The target was a DUF1344 domain-containing protein from Rhodospirillales, possibly a single domain of it: MKKLITALSVFAFLGFAGAAHAAEASGRIAMADPGTSTLTLEDGTTFEVVEGVPLDGLAPGTEVTVSYEEQDGKNVATSIAPAQ

The starting design was a 93-residue minibinder: SKSEQELARTERFIRVLEKLISDDETQLAEVQAALAAIPDLGSPTAIALIAAIATLEAELAMLEENLSRDKKKRVRVIKKVARNRATGHHDNN

Folding the sequences together gives this model.
Amino acid sequence: MKKLITALSVFAFLGFAGAAHAAEASGRIAMADPGTSTLTLEDGTTFEVVEGVPLDGLAPGTEVTVSYEEQDGKNVATSIAPAQ
Amino acid sequence: SKSEQELARTERFIRVLEKLISDDETQLAEVQAALAAIPDLGSPTAIALIAAIATLEAELAMLEENLSRDKKKRVRVIKKVARNRATGHHDNN
Repeated sequence: MKKLITALSVFAFLGFAGAAHAAEASGRIAMADPGTSTLTLEDGTTFEVVEGVPLDGLAPGTEVTVSYEEQDGKNVATSIAPAQ
Repeated sequence: SKSEQELARTERFIRVLEKLISDDETQLAEVQAALAAIPDLGSPTAIALIAAIATLEAELAMLEENLSRDKKKRVRVIKKVARNRATGHHDNN
């Protein structure tokens, strides 16, 4: 049993749910507009992106994972990461 | 109006960031308490908890930086809304 693999398994096994405090969505970018701070995935899901999360360099077709919270009927993205 | 919509969006961002910071601070306290209960810091469980603390601290730093940026933006947008209301000519936008 390897320490690195065991560490990930221990998180899942022990049920420490801290990393699950935000919803996640994955998909390819259809549009990223820094002027309006919006990101739209190819499935039509649209996010308002908080100040400080860079949208420059996120080209259409890039596969991303978006962490978000729903507030006031809007999807508020707090992080955007490349999928694998 | 456009400036009022911008204010609402910025206030939405601040509320979301404050919630996530509060959630992470709660989780950090729980992970720290769990680590304190483990006598062998070389055990796989202790190593996983130490890594979780580092991850939470990095996420908190990022969220707090973003919150600071949005709070500064809110100040600018409040001034814009107040100026537009005082002049009246931007209320038709």

The site centred on the target's strands and adjoining loops, where acidic E48, E51, E69 and D72 lay among the nonpolar V49, V50 and V76. The binder's first helix ran across this surface, presenting R9, R12, F13, R15, V16, L17, K19 and L20. Its second helix met target E51 at one end and a hydrophobic stretch near the target's N-terminus at the other. All structures and effects described here came from computation, not experiment. Each round placed one or more replacements in the parent, meaning the best binder so far, and was compared with it.

Round 1 introduced D70N, which was predicted to bind far better. On the binder's second helix, D70 had formed a hydrogen bond to the backbone of target E51, but in doing so held its negative charge close to that glutamate. Asparagine kept the hydrogen bond and the packing, so the likely benefit was relief from repulsion. Binder N66 also came to rest on target G52, and binder K73 packed against E51. This variant became the parent.

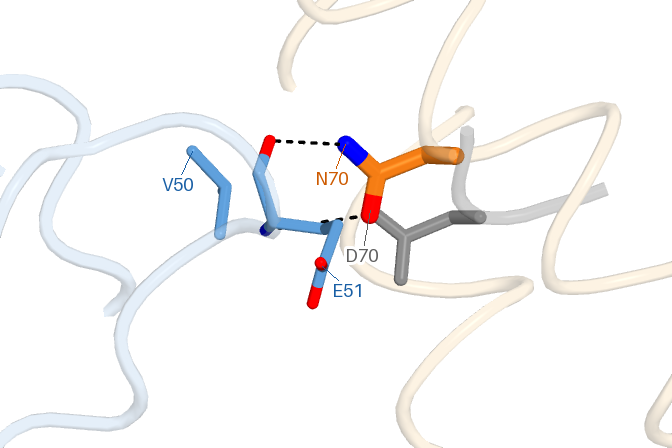
D70N beside target V50 and E51, with the old side chain in gray, the new one in orange and target residues in blue. Each close-up shows one of several predicted models, with close polar atoms joined by dashes; the discussion ignores those that don't recur across predictions.

In round 2, E30Q was predicted to be tolerated, with no real change. E30, on the first helix, had only grazed the target's F13, whereas glutamine packed against the ring. The closer contact brought no evident benefit, and the parent stayed.

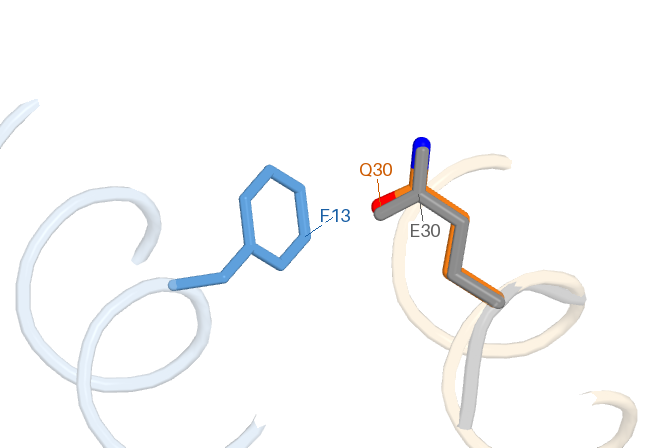
E30Q next to target F13.

V16E, in round 3, was predicted to be severely damaging. The valine had sat in the middle of the first helix's binding face, against target E69, Q71 and V76. The variant could not be placed on the target with confidence, so its contacts were unknown. Plausibly, a carboxylate was a poor fit for a sheltered spot bordered by a valine and another acid. It was discarded.

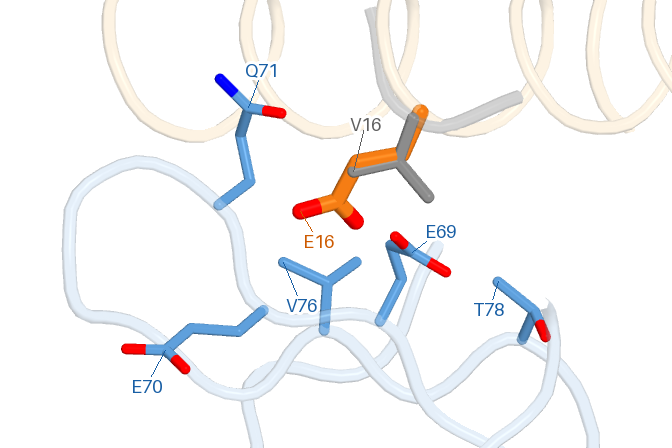
V16E, with the variant laid onto the parent's pose, near target E69, Q71, V76 and T78.

Round 4 combined F13M/K73E, and the pair was predicted to bind worse. The binder's F13 had covered target E48, V49, V50 and V76, and methionine kept all but V76. On the second helix, K73E turned a salt bridge with target E51 into a meeting of like charges. That recreated the kind of repulsion removed in round 1 and was a reasonable suspect, although the two effects could not be separated. Neither replacement was kept.

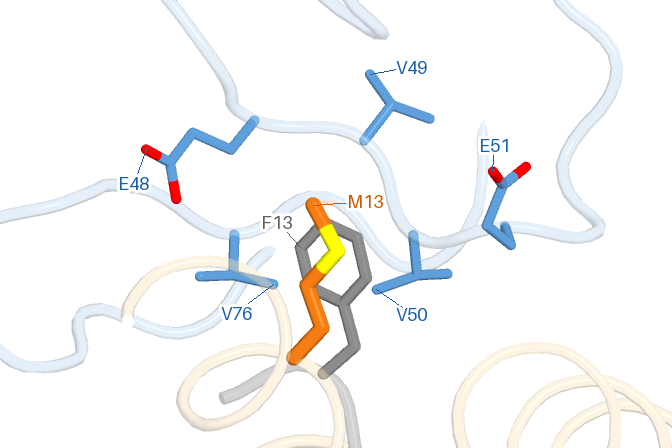
F13M among target E48, V49, V50, E51 and V76.

With F13N in round 5, predicted binding was essentially unchanged. The small, polar asparagine touched only target V50, giving up the ring's contacts with E48, V49 and V76. Those contacts apparently mattered less than their extent suggested. The parent retained its phenylalanine.

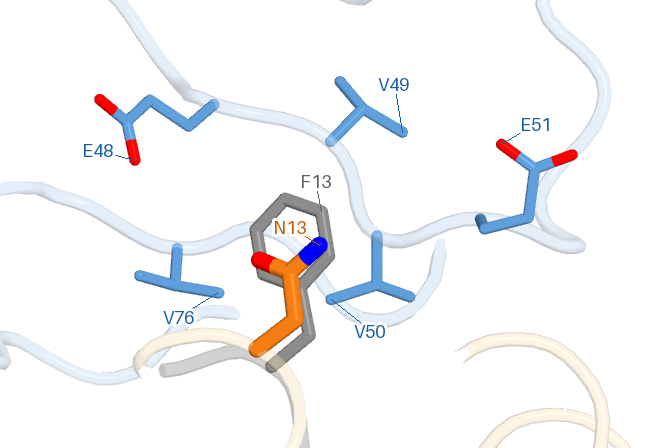
F13N facing target E48, V49, V50, E51 and V76.

Round 6 tried A48Y, which was predicted to be neutral. In the parent, this alanine on the second helix had no consistent contact with the target. Tyrosine reached target F11 and L14, while binder R69 lost its contact with target E51. The hydrophobic stretch had room for a large ring but offered no net gain, and the replacement was set aside.

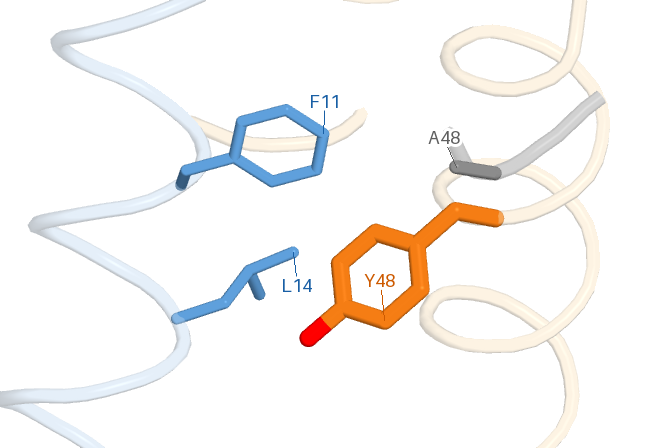
A48Y alongside target F11 and L14.

The round 7 variant, A52M/N66A, was predicted to bind much worse. Both positions lay on the second helix. A52 had only brushed target L14, and methionine packed against both that residue and target F13. Alanine at 66 lost the asparagine's contact with target G52. Either the loss of support at that loop or the extra bulk at 52 could have been responsible, and both replacements were dropped.

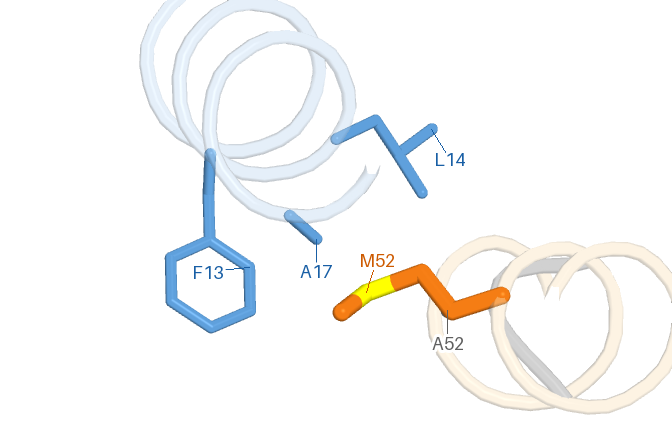
A52M near target F13, L14 and A17, with the old binder laid onto the new pose.

K19R, in round 8, made no appreciable difference to predicted binding. Arginine preserved the lysine's salt bridge from the first helix to target E69 and added a hydrogen bond to target Q71, while binder L20 gained contact with E69. Either positive side chain seemed to serve here, so the parent kept its lysine.

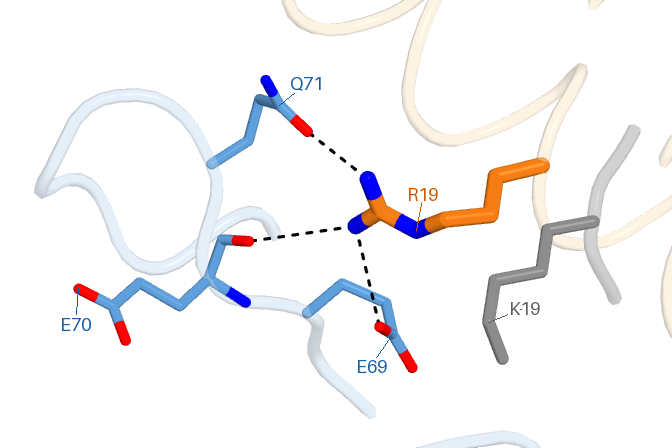
K19R beside target E69, E70 and Q71.

Round 9 made the replacement N66L, and it was predicted to be advantageous. Asparagine had touched only target G52, but leucine spread across V50, G52 and V53. A nonpolar side chain probably suited this valine-flanked loop better than an amide, enough to outweigh the loss of binder R69's contact with target E51. The variant, now carrying N66L/D70N, became the parent.

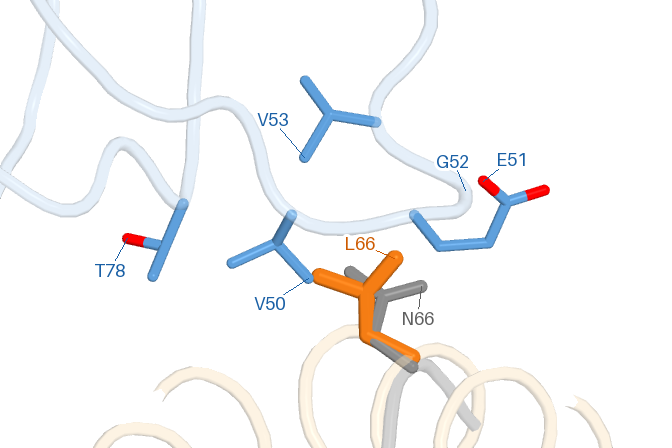
N66L at the target loop of V50, E51, G52 and V53, with T78 also shown.

In round 10, E30M was predicted to leave binding about where it was. The glutamate had no lasting target contact in this parent, and methionine only skimmed the target's F13. As with glutamine earlier, position 30 appeared too peripheral to matter much, and the replacement was not adopted.

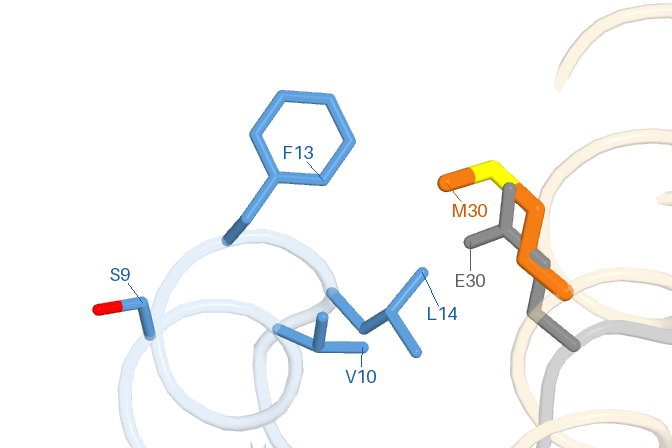
E30M near target S9, V10, F13 and L14.

F13I followed in round 11 and was predicted to be damaging. Isoleucine kept only target V50 from the phenylalanine's footprint. Binder R12 lost its packing on target D72, L20 lost T78 and L66 lost V53, although R9 gained a hydrogen bond to the target's T36 backbone and R12 packed on E48. The smaller footprint alone could not explain the result, since asparagine had been tolerated with the same one in an earlier parent. The β-branched side chain may have unsettled its neighbours' fit. The parent stood.

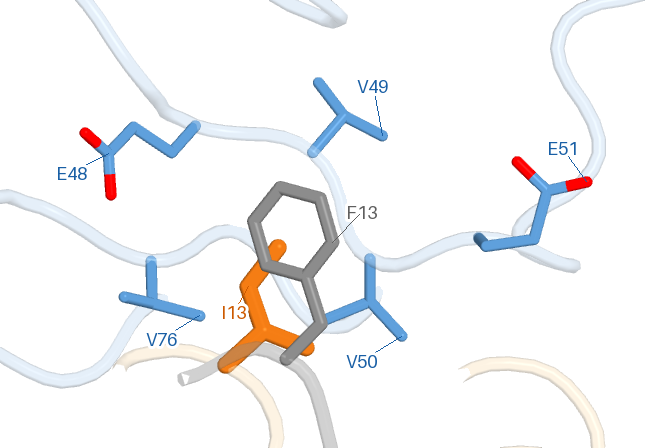
F13I among target E48, V49, V50, E51 and V76.

Round 12 tested R12F, which was predicted to bind far worse. From the first helix, R12 had formed salt bridges with target E48 and D72 while lying against Q71, D72, K74 and V76. Phenylalanine kept the packing but could not pair with the acids. The binder shifted, losing R15's salt bridge to target D72, R9's contact with E48 and L20's with T78. The arginine's charge thus appeared to anchor the helix in a way that bulk could not, and R12 was retained.

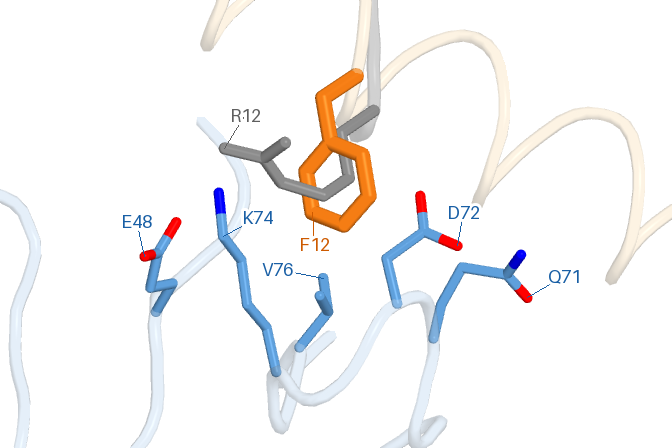
R12F surrounded by target E48, Q71, D72, K74 and V76.

For V16L/M62E, in round 13, the prediction was much worse binding. Leucine still touched target E69 and V76 but lost Q71. On the second helix, M62 had lightly touched target T78, and glutamate made no stable contact. The binder moved on the target, and its L20 also left T78. Leucine may have fitted the valine's space poorly, or another acid may have been unwelcome near this acidic surface. The round could not distinguish these, and neither replacement was carried forward.

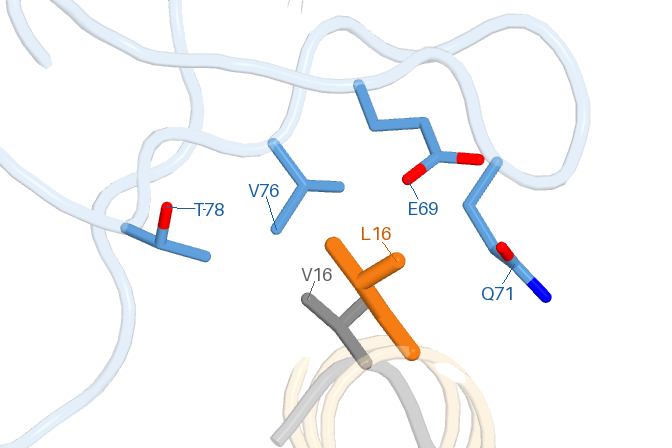
V16L against target E69, Q71, V76 and T78.

Round 14 paired F13Y/A34G, a combination predicted to be tolerated without gain. Tyrosine packed on target E48, V50 and V76, lost V49 and added a hydrogen bond to E48. Position 34, further along the first helix, went from no regular contact to a faint one with target T6. Binder L17 moved from target V50 to T78, binder D23 met target H21, and binder R9 left E48. These exchanges appeared to balance out, leaving the parent in place.

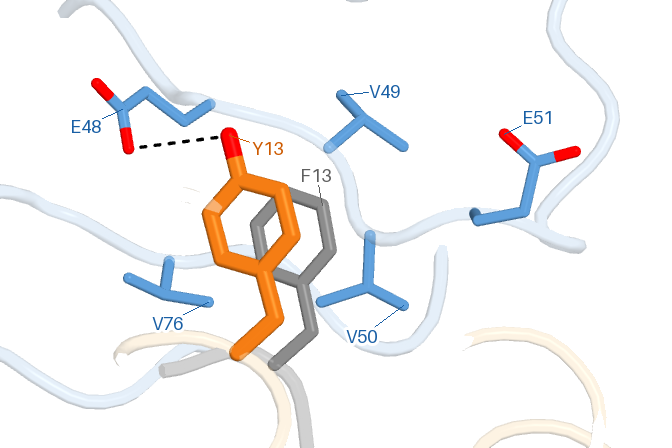
F13Y with target E48, V49, V50, E51 and V76.

In round 15, R9K was predicted to bind about as well as the parent. Lysine, near the start of the first helix, kept the arginine's packing on target E48 and added a hydrogen bond to the backbone of target T36. As at position 19, one long positive side chain seemed as good as the other, and R9 stayed.

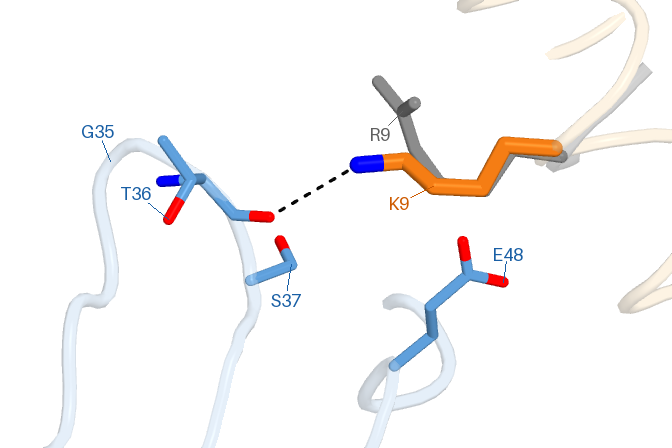
R9K near target G35, T36, S37 and E48.

Round 16 brought in F13H/M62R, and the variant was predicted to bind better. Histidine packed on target E48, V50 and V76, gave up V49 and formed a hydrogen bond to E48. Arginine replaced the methionine's glancing contact with a hydrogen bond to the backbone of target T78. Binder R9 also bonded to the target backbone at T36 and S37, and binder L49 reached target V10, while L17 left V50. Tyrosine had made similar contacts at 13 without a gain, so the bond to E48 was not an obvious explanation by itself. The credit belonged to the pair, and both entered the parent.

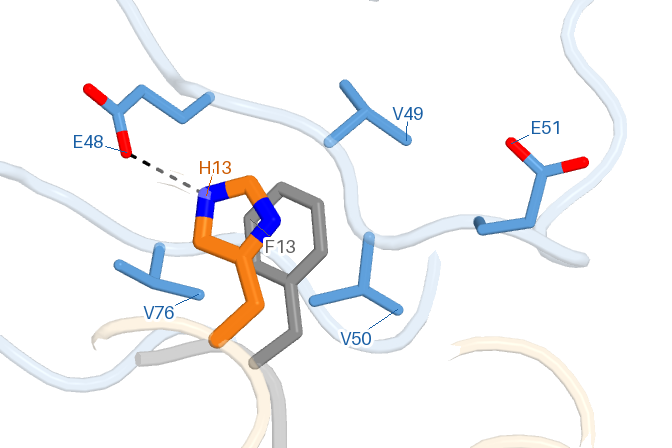
F13H among target E48, V49, V50, E51 and V76.

R62K, in round 17, was predicted to have little effect. Lysine lost the arginine's hydrogen bond to the target's T78 backbone and made no persistent contact of its own. That bond therefore seemed dispensable. The previous gain might have come from the positive charge shared by both residues, from H13, or from the two together. The parent kept R62.

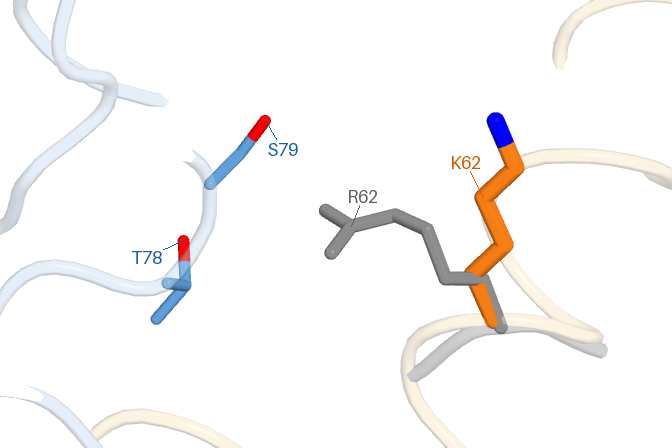
R62K beside target T78 and S79.

The best design carried F13H/M62R/N66L/D70N and was predicted to bind far better than the start, with a confidently modelled interface: SKSEQELARTERHIRVLEKLISDDETQLAEVQAALAAIPDLGSPTAIALIAAIATLEAELARLEELLSRNKKKRVRVIKKVARNRATGHHDNN

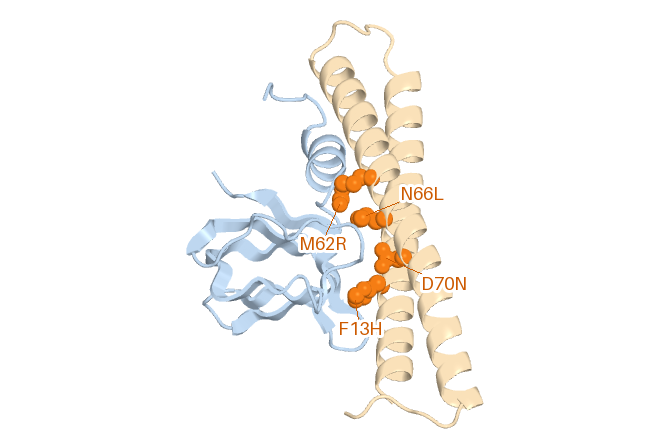
The whole final complex, with the target in pale blue, the binder in pale orange and the side chains that differ from the start as orange spheres.

Taken together, the predictions favored a first helix that met the target's acids with positive charge. Binder R12, bridging target E48 and D72, was the clearest anchor. R15 also paired with D72, and either lysine or arginine served at 9 and 19. The compact V16 was best left against target E69, Q71 and V76. Position 13 accepted phenylalanine, asparagine and, in paired replacements, tyrosine or histidine, but isoleucine was unfavorable.

On the second helix, the predictions favored leucine at 66 over the target's V50 to V53 loop and a neutral hydrogen-bonding amide at 70 against the E51 backbone. The best design also had lysine at 73 near E51 and a positive residue at 62, though neither was shown to matter on its own. Added contact with the target's N-terminal hydrophobic stretch, from binder positions 30, 48 or 52, brought no predicted gain. The main things to avoid were losing the charge at 12 and placing acids toward this already acidic site: at 16 and 70 on direct evidence, and possibly at 62 and 73 as well.